The target is a bacterial toxin of the HicA family, from a type II toxin-antitoxin system.

Target sequence: MKREKLLAKARNNPKGLRFADLCKLAEDYGFRFRRQEGSHRIFRRDGVPRRLNFQPGRNGMAKEYQVHQLLELIDEYGEEG

The binder is an antibody Fv, with a heavy chain (HC) and a light chain (LC), each numbered sequentially.

Starting design: VH: EVQLQESGPSLVKPSQTLSLTCSVTGDSLKGIKISWIRKFPGNKLEYMGYIRGKDETFYHPSLKSRISITRDTSKNQYYLQLNSVTTEDTATYYCARGRLSYWGQGTSVTVSS VL: DIVLTQSPATLSVTPGDSVSLSCRASQSVSMVLHWYQQKSHESPRLLIKYVDELESGIPSRFSGSGSGTDFTLSINSVETEDFGMYFCQQSYTLPYTFGGGTKLEIK

In silico complex, binder last:
Amino acid sequence: MKREKLLAKARNNPKGLRFADLCKLAEDYGFRFRRQEGSHRIFRRDGVPRRLNFQPGRNGMAKEYQVHQLLELIDEYGEEG
Amino acid sequence: EVQLQESGPSLVKPSQTLSLTCSVTGDSLKGIKISWIRKFPGNKLEYMGYIRGKDETFYHPSLKSRISITRDTSKNQYYLQLNSVTTEDTATYYCARGRLSYWGQGTSVTVSS
Amino acid sequence: DIVLTQSPATLSVTPGDSVSLSCRASQSVSMVLHWYQQKSHESPRLLIKYVDELESGIPSRFSGSGSGTDFTLSINSVETEDFGMYFCQQSYTLPYTFGGGTKLEIK
Repeated sequence: MKREKLLAKARNNPKGLRFADLCKLAEDYGFRFRRQEGSHRIFRRDGVPRRLNFQPGRNGMAKEYQVHQLLELIDEYGEEG
Repeated sequence: EVQLQESGPSLVKPSQTLSLTCSVTGDSLKGIKISWIRKFPGNKLEYMGYIRGKDETFYHPSLKSRISITRDTSKNQYYLQLNSVTTEDTATYYCARGRLSYWGQGTSVTVSS
Repeated sequence: DIVLTQSPATLSVTPGDSVSLSCRASQSVSMVLHWYQQKSHESPRLLIKYVDELESGIPSRFSGSGSGTDFTLSINSVETEDFGMYFCQQSYTLPYTFGGGTKLEIK
């Protein structure tokens, strides 16, 4: 799925995003996987001081507020990362 | 560091158009979201709307018929236009970046005859 | 629109007291609830994101808790610099909305 389509999906229905899609969306917008700490996956993007820390929700879904956290950083630091 | 500064008239007459500018200084970023928020007398805050990448906008439904948010990327400036103002539009107007992480200093606008 | 109701409207305390400020949402905002401080003649300052994530540079005496519809900002041992207005804000759904505020003032 093209990154713009995935971004629109996340923006339109953040509670319907799967965890794997959350991680893919982060990577599509410049956040690189750094390590896994237990069930947590840690991502960083050059030029963005805040790290993303994702943990799977129930049934393979993203935790809704973590989708919001990713969308906030894309909004704040730009879509060209 | 990114800084935001609102500017525009401090006094506008009823039925006129309020026009404000948010000047953004610091690192140039593409596709950032800029929001406008106002604070009424009595400390009530209202989210007015945003502009973000590819000129996508959102306007508060109560303002949709008279608000316009635009930008000039070459000047790194963002604009608020509010048509047909009344005294109820008297407020301090702020621009903010992202999901309201960084706010400008605000500009006070009085709508009066 | 999601209504955020803050209580109390005013809280009068002596420096050194510990306090809790309430924010209740008219429907669930999940964990997408933030807290701002606004002192006289200043812009709002972000204190806490996503219920409990302390913003960089904010003293550790500030903390947050809650989820869904019921949220709390706690200040452990209030300092003189803490007096002012406190607002909760949700960015779960548009339009984003703010609570009516709690004024923290010296007793």

The site is a largely acidic, helical stretch of the target from Glu64 to Tyr77, plus the loop after it and nearby Arg11 and Arg50. Each variant is compared with the reference, the best design so far. All structures and binding effects here are computed, and only experiments could confirm them.

## HC Gly98 to Ser

Problem: In the model, does HC Gly98 to Ser tighten or loosen the complex?

Solution: Neither; predicted binding is about the same. This CDR-H3 glycine only grazes target Asp75 and Glu76. Serine adds a hydrogen bond to Glu76 without clear benefit, so the reference stays.

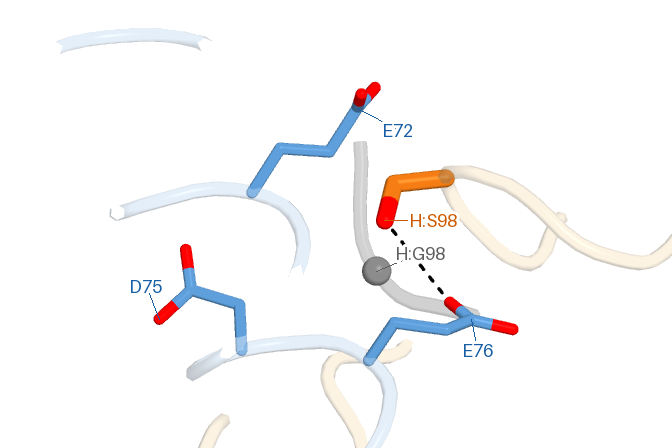
HC Gly98 to Ser near target Glu72, Asp75 and Glu76, with the old side chain gray, the new one orange and target residues blue. Throughout, dashed lines are the polar contacts of just the one model drawn; a bond that most other predictions lack is treated as absent in the text.

## Threonines in CDR-H1 and CDR-L1

Problem: Is the variant with HC Gly31 to Thr, HC Ile32 to Thr and LC Val32 to Thr expected to bind less well than the reference?

Solution: Yes, predicted binding is much weaker, and the variant cannot be placed reliably. The original HC residues skim the target from Ile74 to Glu79, while LC Val32 rests against target Tyr65 and His68. Added polarity or crowding may hurt, but no single mutation can be blamed.

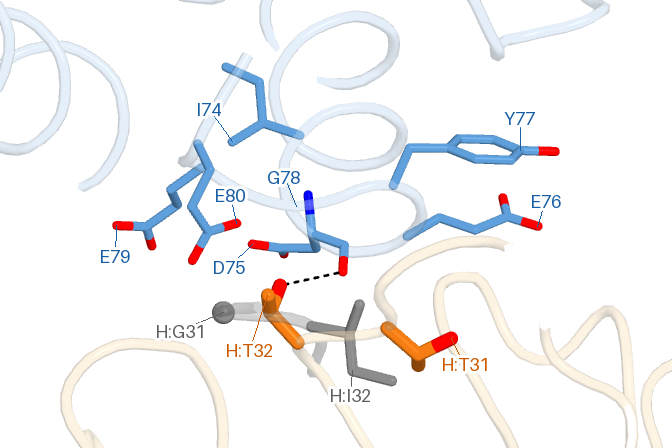
HC Gly31 to Thr and HC Ile32 to Thr beside target Ile74 through Glu80.

## LC Tyr50 to Asn

Problem: What is the predicted impact of LC Tyr50 to Asn?

Solution: Computed binding is essentially unaffected, and the reference stays. This CDR-L2 tyrosine lies against target His68 and Gln69 and hydrogen-bonds to the His68 backbone. Asparagine merely brushes Glu72, and LC Met31 and Tyr92 lose their hold on target Tyr65 and Glu64. The contacts do not explain this tolerance.

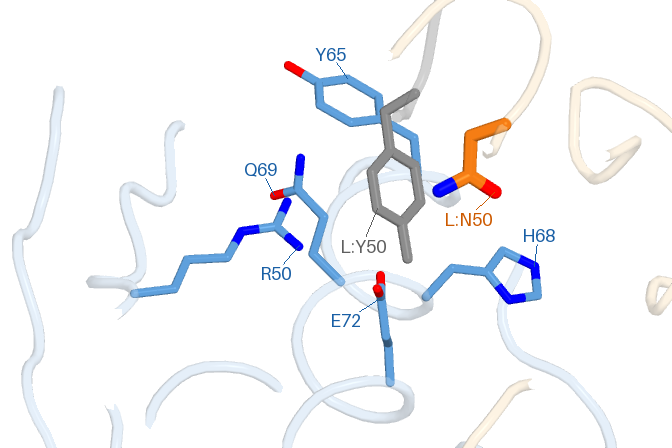
LC Tyr50 to Asn near target His68, Gln69 and Glu72.

## HC Arg97 to Tyr

Problem: Is HC Arg97 to Tyr predicted to strengthen or weaken binding?

Solution: It is predicted to weaken it greatly, leaving the pose uncertain. This CDR-H3 arginine hydrogen-bonds to the backbone of target Glu76. A rigid, neutral ring probably cannot match its reach or its charge beside an acidic surface.

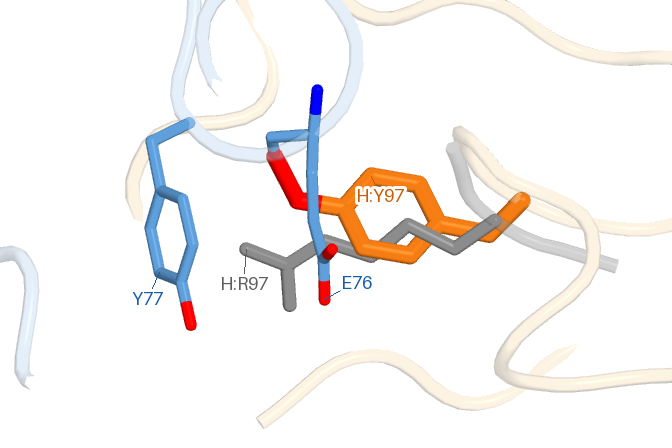
HC Arg97 to Tyr near target Glu76 and Tyr77.

## HC Gly53 to Ser

Problem: If HC Gly53 became Ser, would modelled binding suffer?

Solution: No, it improves in the model, and this becomes the reference. In CDR-H2, glycine hardly reaches target Glu79. Serine sits against it and forms a hydrogen bond, a plausible gain from pairing a small hydroxyl with a carboxylate.

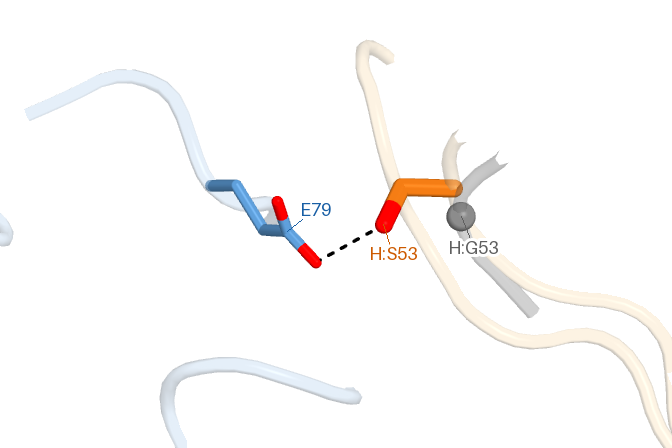
HC Gly53 to Ser beside target Glu79.

## HC Lys33, LC Ser30 and LC Ser91

Problem: Does predicted binding survive HC Lys33 to Arg, LC Ser30 to Leu and LC Ser91 to Pro intact?

Solution: No, predicted binding weakens. In CDR-H1, arginine keeps lysine's contacts with target Asp75 but brings positive charge near target Arg11. LC Leu30 (CDR-L1) presses on target Glu64, LC Pro91 (CDR-L3) still just grazes His68, and HC Ser53 loses its packing against Glu79. Repulsion may contribute, but the mutations cannot be separated.

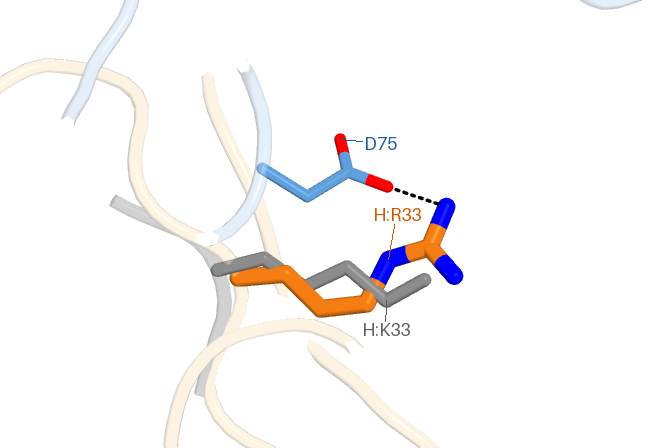
HC Lys33 to Arg beside target Asp75.

## LC Ser30 to Asp

Problem: In the model, does LC Ser30 to Asp tighten or loosen the complex?

Solution: It loosens the modelled complex sharply, and no dependable pose emerges. Serine lightly touches target Glu64, so an acid here might be repelled, at least in this sequence background.

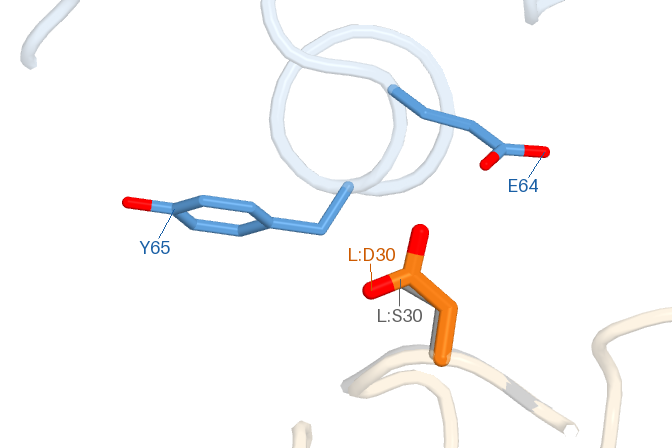
LC Ser30 to Asp, laid onto the earlier design's pose, near target Glu64 and Tyr65.

## HC Lys33 to Met

Problem: Is the HC Lys33 to Met variant expected to bind less well than the reference?

Solution: No, it is predicted to bind better, and it becomes the reference. Methionine gives up the salt bridge to target Asp75 but keeps the packing and the backbone hydrogen bond. HC Leu29 now meets target Tyr77, and HC Arg99 meets Leu71. A neutral chain may let the surrounding loops settle closer.

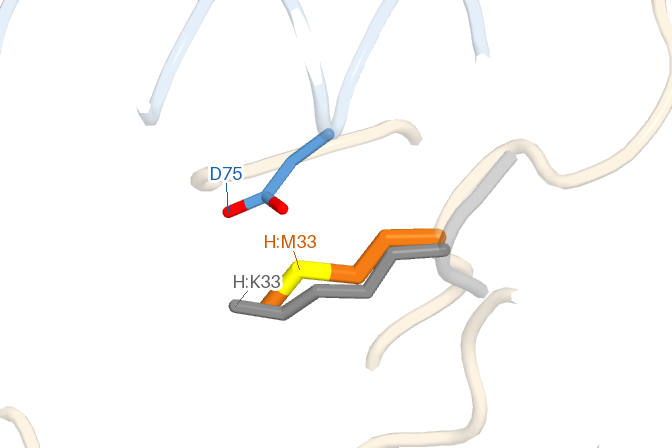
HC Lys33 to Met beside target Asp75.

## HC Arg52 to Met

Problem: What is the predicted impact of HC Arg52 to Met?

Solution: Computed binding drops steeply, and the placement becomes unreliable. This CDR-H2 arginine lies against target Arg11, so removing a like charge looks attractive. The contacts do not explain the loss, though the charge may suit the acidic surface as a whole.

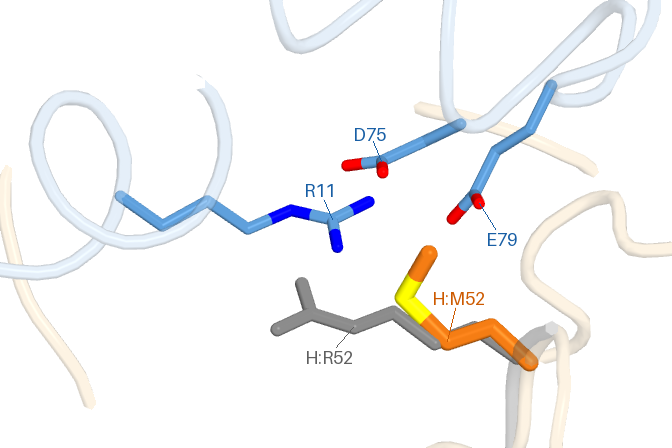
HC Arg52 to Met, laid onto the earlier design's pose, near target Arg11, Asp75 and Glu79.

## LC Tyr50 to Asp

Problem: Is LC Tyr50 to Asp predicted to strengthen or weaken binding?

Solution: It is predicted to weaken it severely, with no trustworthy pose. By now the tyrosine also lies against target Glu72 and hydrogen-bonds to it. Since the similarly sized asparagine was tolerated in an earlier background, negative charge near Glu72 is a likelier cause than losing the ring alone.

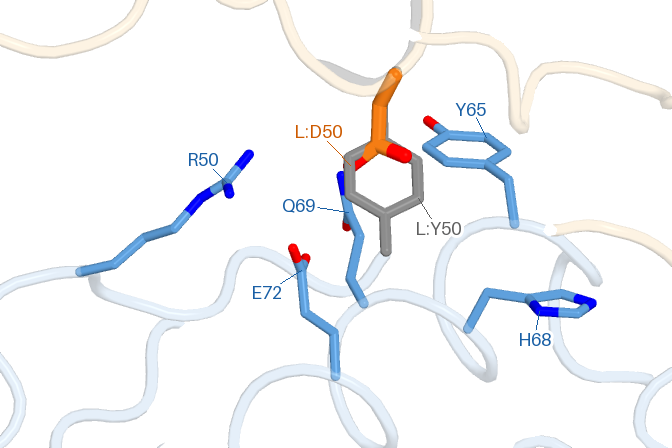
LC Tyr50 to Asp, laid onto the earlier design's pose, near target His68, Gln69 and Glu72.

## LC Leu94 to Val

Problem: If LC Leu94 became Val, would modelled binding suffer?

Solution: No, it holds steady in the model, and the reference stays. Neither side chain makes lasting target contact from this CDR-L3 position.

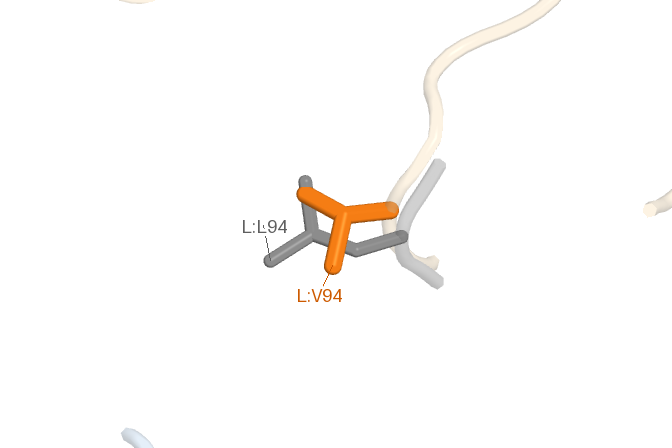
LC Leu94 to Val, with no target residue close enough to draw.

## HC Arg97 to His

Problem: Does predicted binding survive HC Arg97 to His intact?

Solution: No, predicted binding weakens. Histidine keeps the packing and the hydrogen bond to the target Glu76 backbone, but HC Leu29 loses contact with target Tyr77. As with tyrosine, a mostly neutral ring seems a poor substitute for arginine's length and charge.

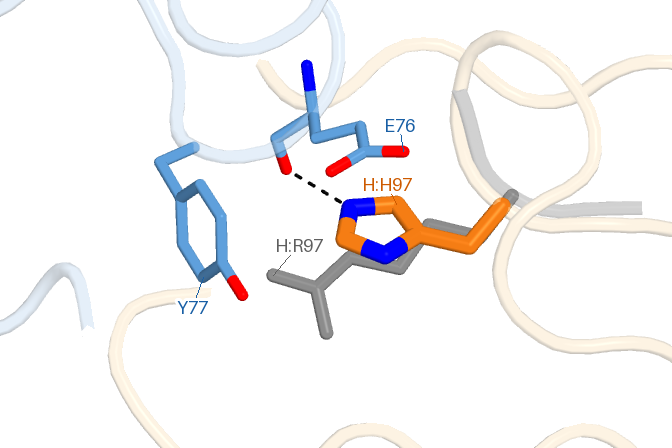
HC Arg97 to His near target Glu76 and Tyr77.

## LC Ser30, Ser91 and Leu94

Problem: In the model, do LC Ser30 to Asp, Ser91 to Thr and Leu94 to Val together tighten or loosen the complex?

Solution: They tighten the modelled complex, and all three enter the reference. LC Asp30 hydrogen-bonds to the backbone of target Tyr65 despite the like charge of Glu64. LC Thr91 still grazes target His68, and LC Val94 stays out of contact. Aspartate alone fared very badly before HC Met33 arrived, so context evidently matters, and no single mutation earns the credit.

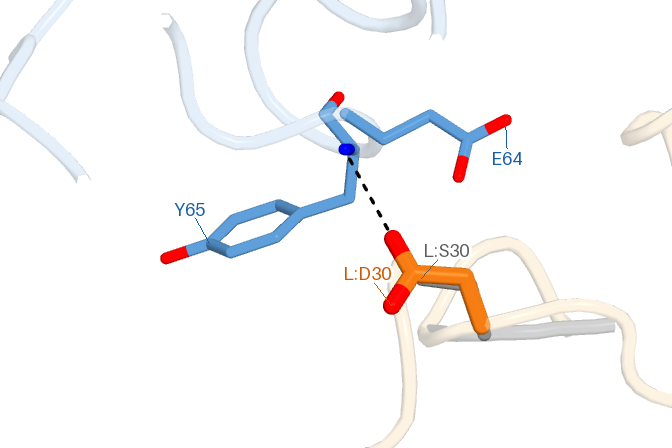
LC Ser30 to Asp near target Glu64 and Tyr65.

## LC Asp30 to Tyr

Problem: Is the LC Asp30 to Tyr variant expected to bind less well than the reference?

Solution: Yes, predicted binding is far weaker. The hydrogen bond to the target Tyr65 backbone disappears, and the ring only brushes target Lys15 and Glu64. This position appears to favor a short polar side chain.

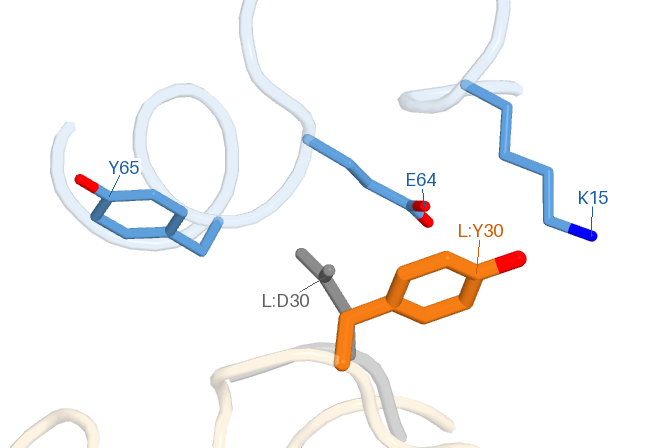
LC Asp30 to Tyr near target Lys15, Glu64 and Tyr65.

## HC Gly31 to Asn

Problem: What is the predicted impact of HC Gly31 to Asn?

Solution: Computed binding decreases. Glycine skims target Asp75, Gly78 and Glu79, whereas asparagine skims only Gly78. HC Arg97 gains a salt bridge to target Glu76, but that does not compensate. CDR-H1 may need glycine's compactness or flexibility here.

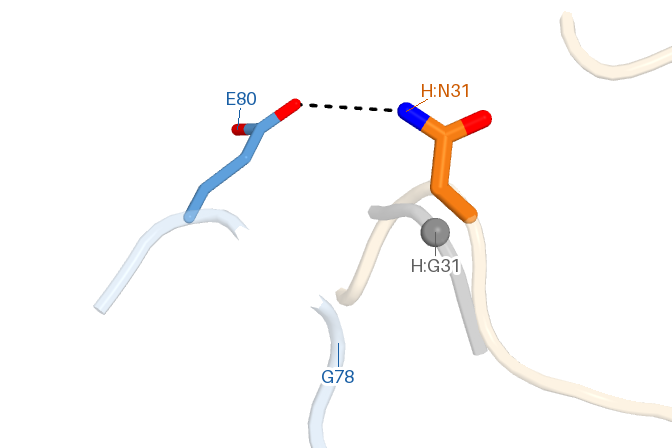
HC Gly31 to Asn near target Gly78 and Glu80.

## HC Lys30 to Leu

Problem: Is HC Lys30 to Leu predicted to strengthen or weaken binding?

Solution: Neither; predicted binding stays about the same, as does the reference. This CDR-H1 lysine now only grazes target Tyr77 through Glu80, and leucine grazes Gly78 and Glu79. The charge seems dispensable.

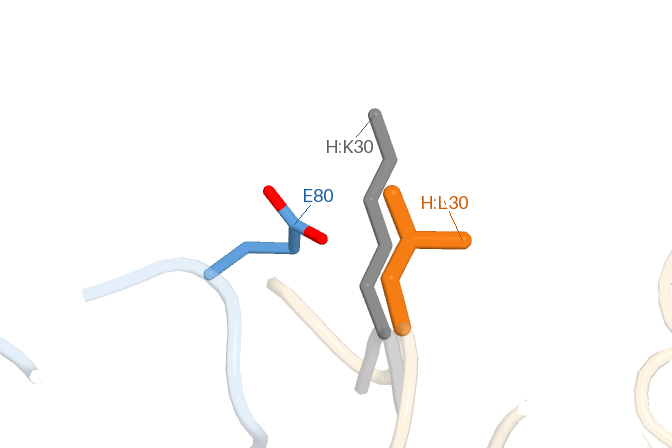
HC Lys30 to Leu near target Glu80.

## HC Lys30 to Val

Problem: If HC Lys30 became Val, would modelled binding suffer?

Solution: No, it holds steady in the model, and lysine stays. Valine makes similarly faint contact with target Tyr77, Gly78 and Glu80, suggesting a permissive position.

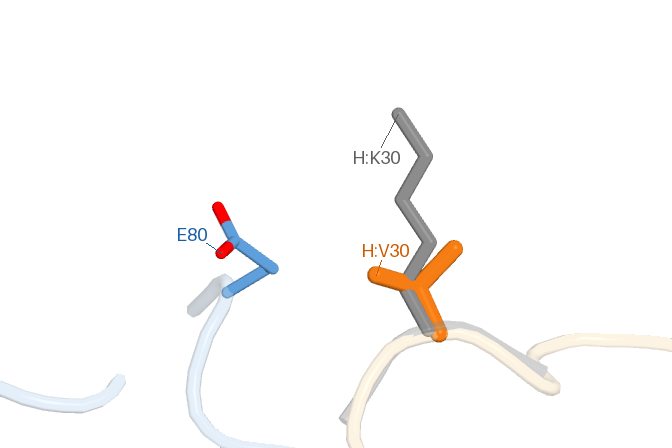
HC Lys30 to Val near target Glu80.

## HC Leu29, LC Asp52 and LC Thr93

Problem: Does predicted binding survive HC Leu29 to Ile, LC Asp52 to Asn and LC Thr93 to Lys intact?

Solution: Yes, predicted binding is about level, and the reference stays. These CDR-H1, CDR-L2 and CDR-L3 positions make no lasting target contact before or after. HC Ser53 loses its hydrogen bond to target Glu79, and LC Lys49 its packing against Glu72, at no evident net cost.

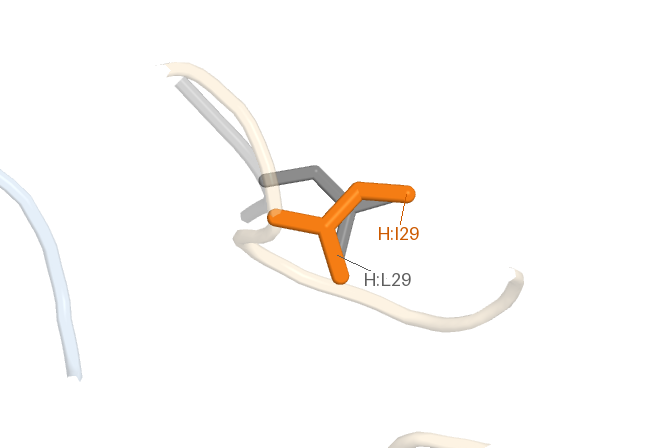
HC Leu29 to Ile, with no target residue close enough to draw.

## What this target wants

The best design carries HC Lys33 to Met and Gly53 to Ser, plus LC Ser30 to Asp, Ser91 to Thr and Leu94 to Val. It is predicted to bind far better than the start, with a confidently modelled interface.

Final design: VH: EVQLQESGPSLVKPSQTLSLTCSVTGDSLKGIMISWIRKFPGNKLEYMGYIRSKDETFYHPSLKSRISITRDTSKNQYYLQLNSVTTEDTATYYCARGRLSYWGQGTSVTVSS VL: DIVLTQSPATLSVTPGDSVSLSCRASQSVDMVLHWYQQKSHESPRLLIKYVDELESGIPSRFSGSGSGTDFTLSINSVETEDFGMYFCQQTYTVPYTFGGGTKLEIK

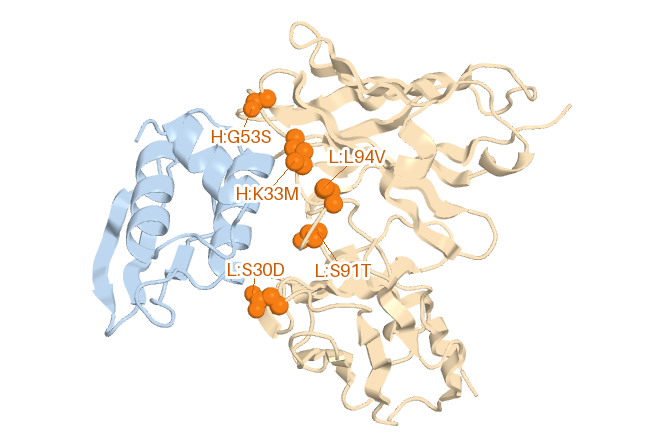
The final complex, with the target pale blue, the binder pale orange and side chains that differ from the start as orange spheres.

On the HC, the predictions favor arginine at position 97 against target Glu76 and at position 52 beside Arg11. They also favor neutral Met33 against target Asp75, a small hydroxyl at position 53 for Glu79, and glycine at position 31. HC Ile32, Arg99 and Ser101 complete the hold on the target from His68 to Tyr77.

On the LC, Met31, Val32, Tyr50 and Tyr92 cover the target from Glu64 to Glu72. Framework Lys49 pairs with target Glu72, and LC Glu53 and Glu55 pair with target Arg50, though these charges were never varied. LC position 30 favors a short polar residue, with aspartate succeeding only alongside other mutations.

The predictions argue against rings at HC 97, methionine at HC 52, an acid at LC 50, and bulk at HC 31 or LC 30. HC 30 and LC 94 tolerate the substitutions tried. An extra hydrogen bond or salt bridge does not by itself ensure better predicted binding.